User: The target is 50S ribosomal protein L29 from Planctomycetota.

Target sequence: MNIEITDRERELLLDILRDRLGTLREQIHHARTFRFREMLKDMQQVLKELIEKLDAAGQPTAAAGSRTHGESP

Starting nanobody, numbered sequentially like the target: QVQLVESGGGLVQPGGSLRLSCAASGFTFSLRAMGWYRQAPGKQRELVARFIDEDVTRYADSVKGRFTISGDNAKNTVYLQMNSLKPEDTAVYYCNARFFSYSSGGEVYDYWGQGTQVTVSS

Computed backbone of the complex, before any changes:
Amino acid sequence: MNIEITDRERELLLDILRDRLGTLREQIHHARTFRFREMLKDMQQVLKELIEKLDAAGQPTAAAGSRTHGESP
Amino acid sequence: QVQLVESGGGLVQPGGSLRLSCAASGFTFSLRAMGWYRQAPGKQRELVARFIDEDVTRYADSVKGRFTISGDNAKNTVYLQMNSLKPEDTAVYYCNARFFSYSSGGEVYDYWGQGTQVTVSS
């Protein structure tokens, strides 16, 4: 299955997913049973792979707004 | 506004090490998606390393095992530790930050530093 997303959607998803990764890290740290902790670690791995995939699909872009320096490659 | 300040470049012998720093300022953020790119003379700028989260990093195949990207959220700084340097690592190294802005209904910006020269030669 393929879906198309824009750079804007991708960056928003990355922002959301990175926030979720942080909260998941805290859940893992405080998990009280081995089974629950292992379930959370499995979810964490899927989340990391999704984040990596979304990040790899993008390239640096210019947009309306501020740009400090340099040209894109 | 956003500012990226690179430091740590220089001249080093093959097999040596350097540590690059990129200090970010000018907006409220965590070290969410930052990276290092490099450009050698006569070549296109290429990815070196991405820091997406403290547990999620990506590397170009040519630097895996030799380079390590890391971040310090308290200092808004991303580091690139470069070990086992080779002459082909010679390039200008650029820091990049991607920024999703909510202020105009959501836009994506890319910010670049001025670059720091890394030269690996005898």

Every structure and binding outcome discussed here is computed rather than measured.

Would you label the R32P and S103G variant a predicted gain, loss or neutral for binding?

Advisor: A predicted gain, so it becomes the working design. In CDR1, the binder's Arg32 forms a salt bridge with target Asp15 and packs and hydrogen-bonds with target Arg18, but also puts two positive charges close together. Pro32 only grazes Arg18. Relief of that repulsion, or a stiffer loop, may outweigh the lost contacts. Position 103 in CDR3 makes no lasting contact either way, though its share cannot be separated.

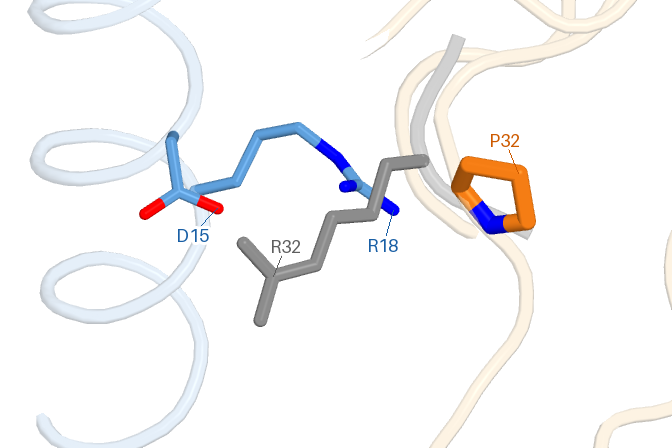
R32P near target Asp15 and Arg18, with the old side chain gray, the new one orange and target residues blue. Each close-up shows one of several predicted models, with close polar atoms joined by dashes; a bond that most other predictions lack is treated as absent in the text.

User: What do F100Y and D110Y do to the predicted strength of the complex?

Advisor: They weaken it greatly, and no reliable binding arrangement emerges. In CDR3, Phe100 rests against target Arg8, Glu11 and Leu12, while Asp110 just brushes the target's loop around Pro60 to His69. An added hydroxyl might fit poorly at 100, but that is only a guess.

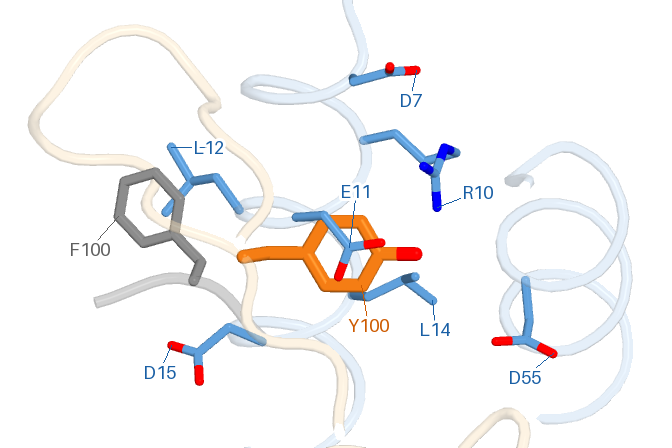
F100Y overlaid on the earlier pose, near target Glu11, Leu12 and Asp15.

User: Is predicted binding enhanced by I52L with D110Y?

Advisor: No, it is sharply diminished, again without a dependable pose. Ile52 in CDR2 lies against target Arg18, Ile51 and Asp55, and its backbone hydrogen-bonds to Arg18. Leucine keeps the hydrophobic character but moves the branch point. With no new contacts to inspect, neither replacement can be singled out.

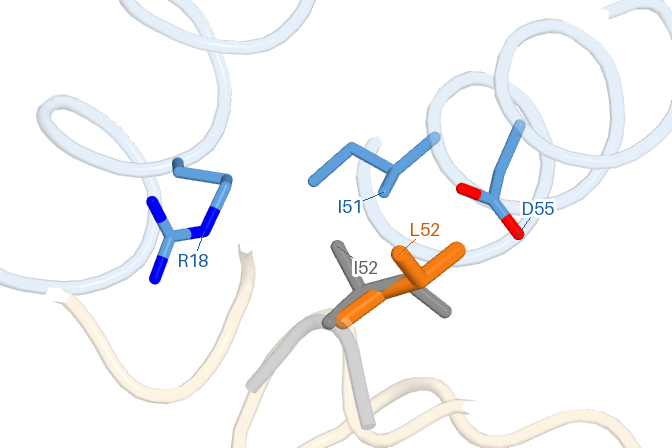
I52L overlaid on the earlier pose, beside target Arg18, Ile51 and Asp55.

User: Is binding predicted to be preserved with T57I and F100H?

Advisor: No, it is much reduced. Position 57 in CDR2 loses only a faint touch on target Glu52. His100 keeps Glu11 and adds a hydrogen bond to Asp15, but gives up Arg8 and Leu12, suggesting that a polar ring covers this patch less well. A few packing contacts appear elsewhere, while the binder's Gly105 loses its hydrogen bond to Arg8 and Ile52 leaves target Ile51.

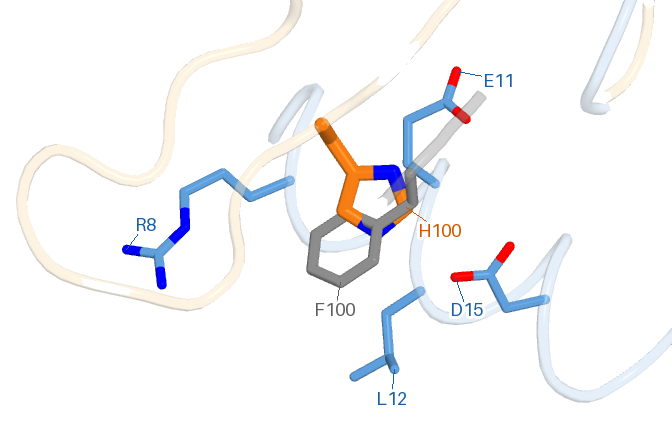
F100H among target Arg8, Glu11, Leu12 and Asp15.

User: Gain, loss or neutral for D53S with V56I?

Advisor: A large predicted loss, with no trustworthy pose. In CDR2, Asp53 pairs with target Arg25 and lies against Leu21, and Val56 sits on target Lys48 and Glu52. Serine cannot form that salt bridge and isoleucine needs more room, so either could be responsible.

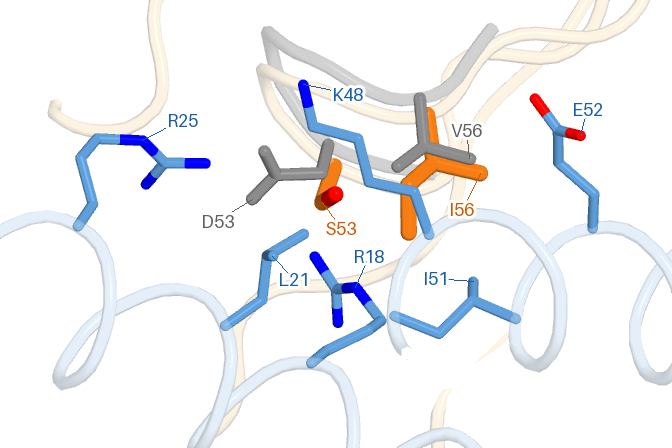
D53S and V56I overlaid on the earlier pose, near target Leu21, Arg25, Lys48 and Glu52.

User: How do F100L and V108S affect the strength of the complex?

Advisor: They are predicted to weaken it greatly. Phe100 and Val108, both in CDR3, each cover target Arg8 and Glu11. Leu100 retains Glu11 and Leu12, and Ser108 retains Glu11, but neither reaches Arg8. The smaller side chains probably leave too little nonpolar surface against the carbon stretches of these charged residues, even though the binder's Asp110 now rests on Pro60.

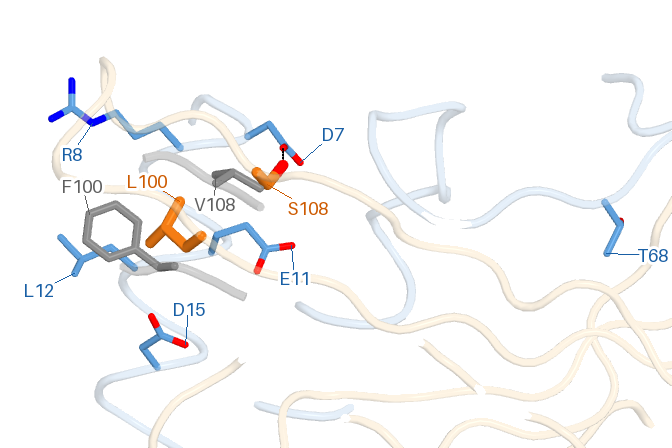
F100L and V108S beside target Arg8, Glu11 and Leu12.

User: Do Y109L and D110Y enhance binding?

Advisor: Yes, the prediction is enhanced binding, and this becomes the working design. Leu109 gives up most of Tyr109's contact with target His69. Tyr110, however, lies against Pro60, Thr61, Ala62 and Thr68, and forms a backbone-to-backbone hydrogen bond with His69. The binder's Asn96 and Arg98 also gain hydrogen bonds to the backbone of target Pro60 and Asp55, respectively. The broad ring seems to give the loop a surface to settle on. D110Y also appears in two failed designs, so its effect evidently depends on the accompanying replacement.

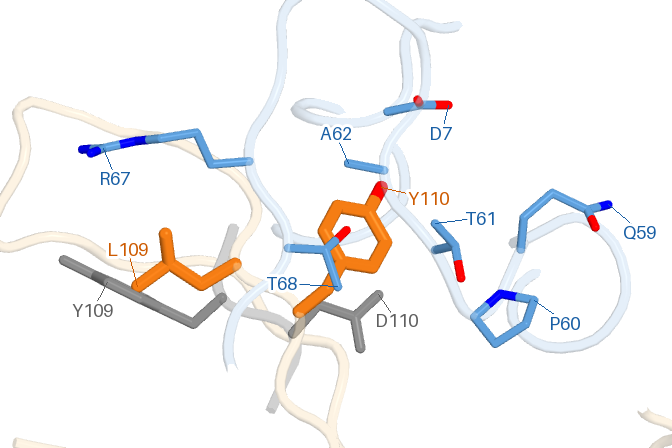
D110Y and Y109L beside target Pro60, Thr61, Ala62 and Thr68.

User: Does binding hold up with F99M and Y110R?

Advisor: No, it is predicted to fall steeply. Position 99 in CDR3 hardly reaches target Glu11 with either side chain. Arg110 only skims the loop that Tyr110 covers, losing the His69 hydrogen bond, and the bonds from the binder's Asn96 and Arg98 to that loop's backbone also go. A flexible, charged chain appears to be a poor substitute for the ring.

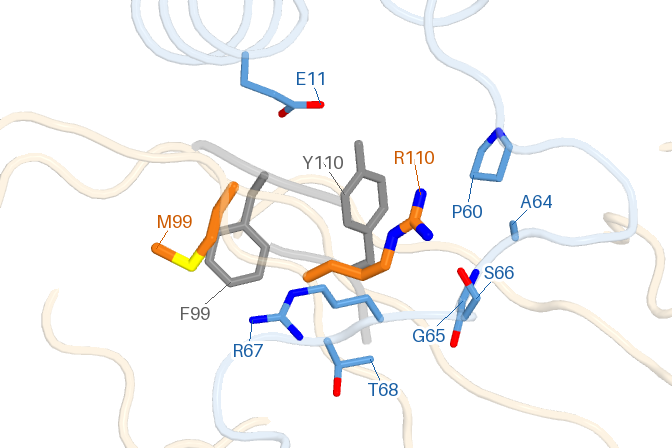
Y110R and F99M with target Glu11, Pro60, Ser66, Arg67 and Thr68.

User: How would you label L31A with R58E: gain, loss or neutral?

Advisor: A large predicted loss, and the binder finds no convincing position. Leu31 in CDR1 bonds to target Arg18 through its backbone, which alanine could in principle still do. Arg58 in CDR2 forms a salt bridge with target Asp55 and touches Ala56. Glutamate would face that aspartate with a like charge, making it the likelier cause.

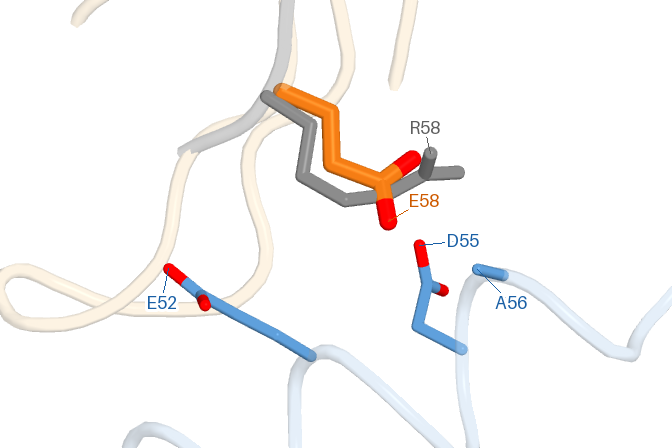
R58E overlaid on the earlier pose, near target Glu52, Asp55 and Ala56.

User: What happens to the strength of the complex with R50L and G106L?

Advisor: It is predicted to weaken severely, leaving no reliable pose. Arg50 in CDR2 supplies another salt bridge to target Asp55, which leucine cannot make. Gly106 in CDR3 hydrogen-bonds to target Arg8 through its backbone, and a bulky side chain could distort the loop there. Either may contribute.

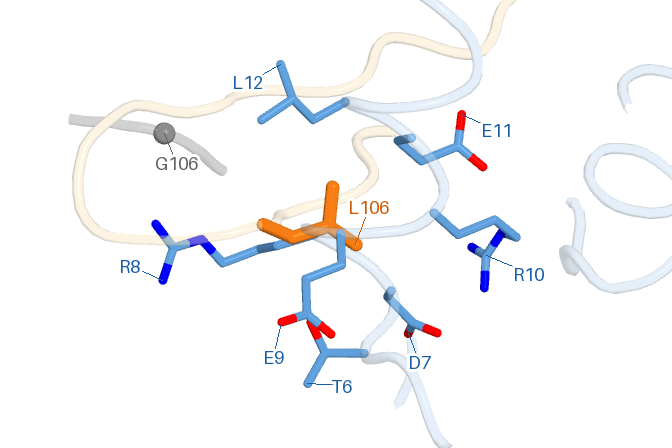
G106L overlaid on the earlier pose, near target Asp7, Arg8 and Glu11.

User: Is binding enhanced by D55T and Y102F?

Advisor: No, it is predicted to be greatly diminished. The binder's own Asp55, in CDR2, pairs with target Arg25 and rests on Lys48, whereas threonine keeps only a hydrogen bond to Arg25. In CDR3, Phe102 still covers target Leu12 and Asp15 but lacks the hydroxyl that bonds Tyr102 to Asp15. The binder's Asn96 and Tyr110 also lose hold of Pro60. These modest chemical changes plausibly loosen both sides of the interface.

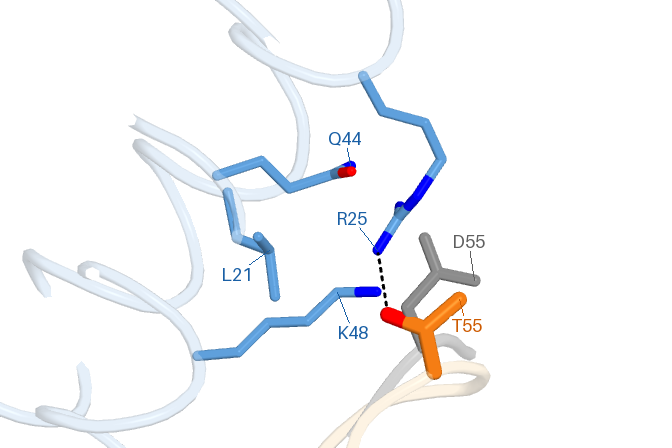
D55T near target Leu21, Arg25 and Lys48.

User: Is binding preserved with F100L and Y102M?

Advisor: No, it is reduced in the prediction, though less drastically. Leu100 touches target Arg8 and Leu12 instead of Glu11 and Leu12. Met102 makes no persistent contact, so Tyr102's packing and its bond to Asp15 are gone. The binder's framework gains contacts with Gln59 and Ala62, but Asn96 and Arg98 lose bonds to that same loop. The two aromatic rings seem to suit this helix better than flexible chains.

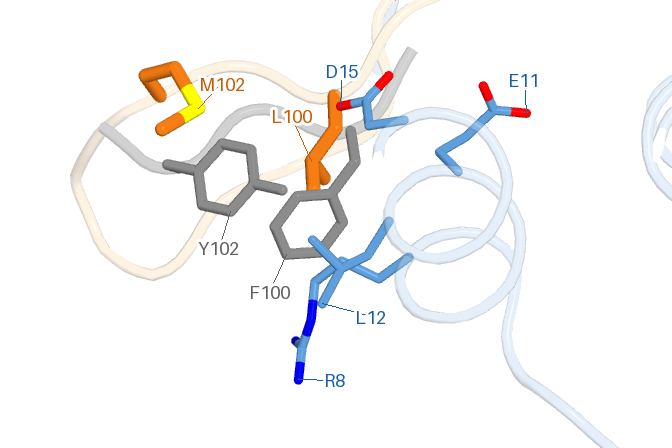
F100L and Y102M near target Arg8, Glu11, Leu12 and Asp15.

User: Are V56A and Y102L a gain, a loss or neutral?

Advisor: A large predicted loss, without a credible pose. Alanine offers less surface than Val56 to target Lys48 and Glu52, and leucine has neither Tyr102's ring for Leu12 nor its hydroxyl for Asp15. Both could remove useful contact.

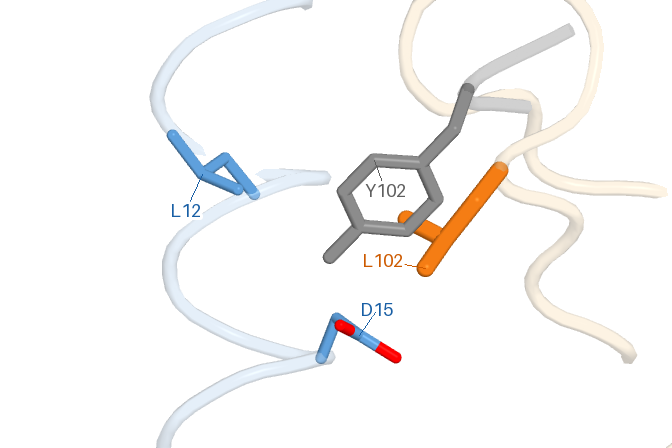
Y102L beside target Leu12 and Asp15.

User: What do D53W and E54G do to the strength of the complex?

Advisor: They weaken it greatly in the prediction, which settles on no clear arrangement. The binder's Asp53 and Glu54 both form salt bridges with target Arg25. This design removes two of the three acids around that arginine, and tryptophan may also crowd target Leu21.

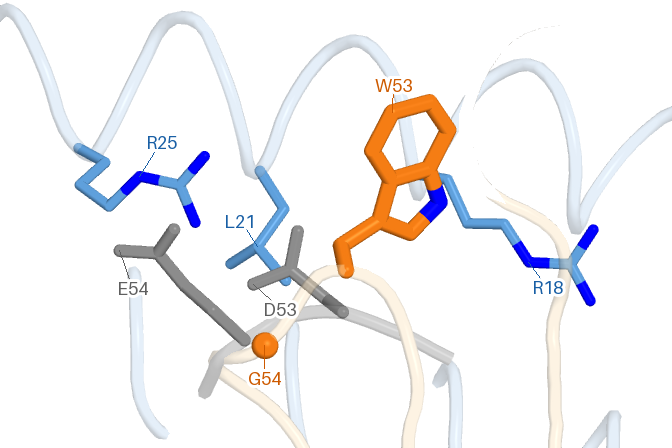
D53W and E54G near target Arg18, Leu21 and Arg25.

User: Do Y102A and E107Y enhance binding?

Advisor: No, predicted binding is much diminished, and the pose is uncertain. Alanine strips away the ring and hydroxyl that Tyr102 presents to target Leu12 and Asp15. Glu107 in CDR3 has no regular contact to lose, so suspicion falls on 102, although every replacement there comes with a second change.

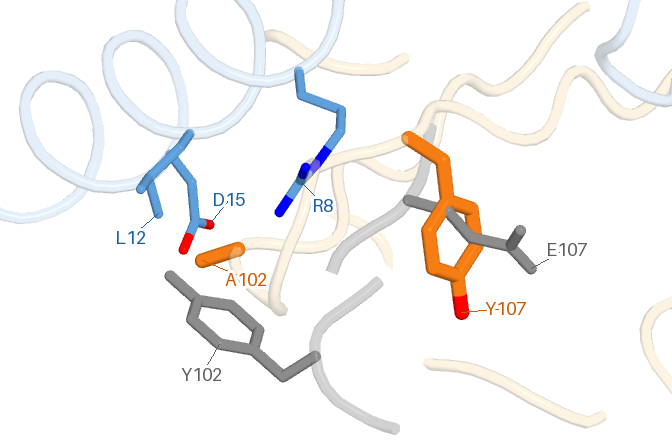
Y102A and E107Y overlaid on the earlier pose, near target Arg8, Leu12 and Asp15.

User: Is binding preserved with S30R and I52L?

Advisor: It is predicted to be preserved and improved, so both carry into the working design. Ser30 in CDR1 makes no lasting contact, but Arg30 forms a salt bridge with target Asp15 and a hydrogen bond to its backbone, despite lying near the like-charged Arg18. Leu52 keeps the backbone bond to Arg18 and the packing on target Ile51 and Asp55. The binder's Ala33 takes over packing on Arg18, while Gly106 loses its bond to Arg8. Regaining a partner for Asp15 is a plausible source of the gain, and leucine at 52 is at least tolerated in this setting.

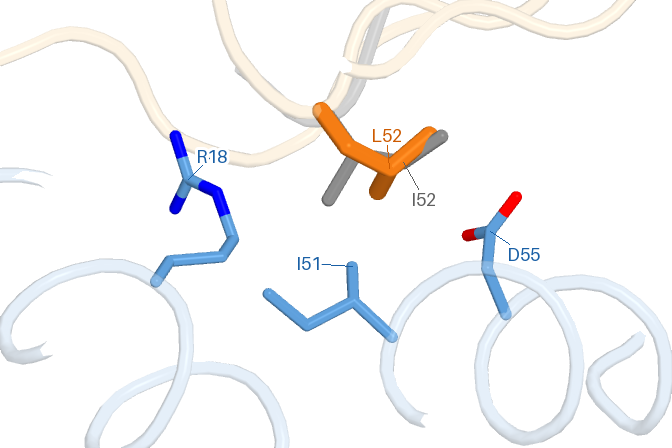
I52L beside target Arg18, Ile51 and Asp55.

User: Which design is best overall?

Advisor: This last one, carrying S30R, R32P, I52L, S103G, Y109L and D110Y. It is predicted to bind far better than the starting nanobody, with a confidently modelled interface.

Final sequence: QVQLVESGGGLVQPGGSLRLSCAASGFTFRLPAMGWYRQAPGKQRELVARFLDEDVTRYADSVKGRFTISGDNAKNTVYLQMNSLKPEDTAVYYCNARFFSYGSGGEVLYYWGQGTQVTVSS

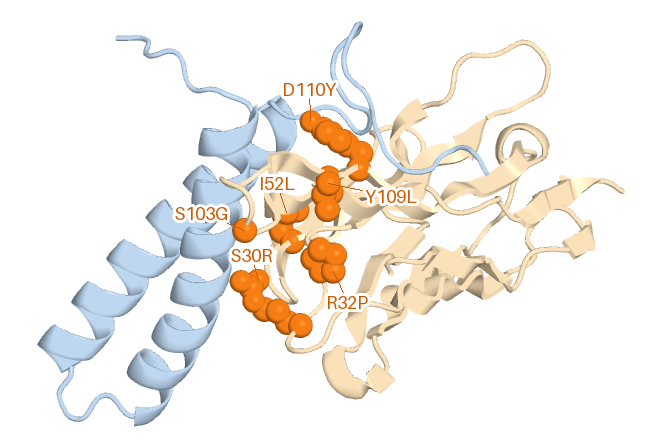
The whole final complex, with the target pale blue, the binder pale orange and side chains that differ from the start as orange spheres.

User: What does this target want from a binder?

Advisor: The predictions favor matched charges: binder acids at 53, 54 and 55 around target Arg25, and arginines at 50 and 58 for target Asp55, at 98 for Glu11 and Asp55, and at 30 for Asp15. Near target Arg18, they favor backbone hydrogen bonds from 31 and 52, with proline at 32.

They also favor nonpolar cover: Phe100 and Val108 over target Arg8 and Glu11, Tyr102 on Leu12 with its hydroxyl bonded to Asp15, Leu52 on Ile51, and Val56 on Lys48 and Glu52. The target's loop from Pro60 to His69 is best served by Tyr110, supported by Asn96, Tyr37 and Trp112.

They disfavor removing or reversing the CDR2 charges, replacing Phe100 or Tyr102, shrinking Val108, and putting arginine at 110. Since every design changes two positions, these preferences for individual residues remain inferences.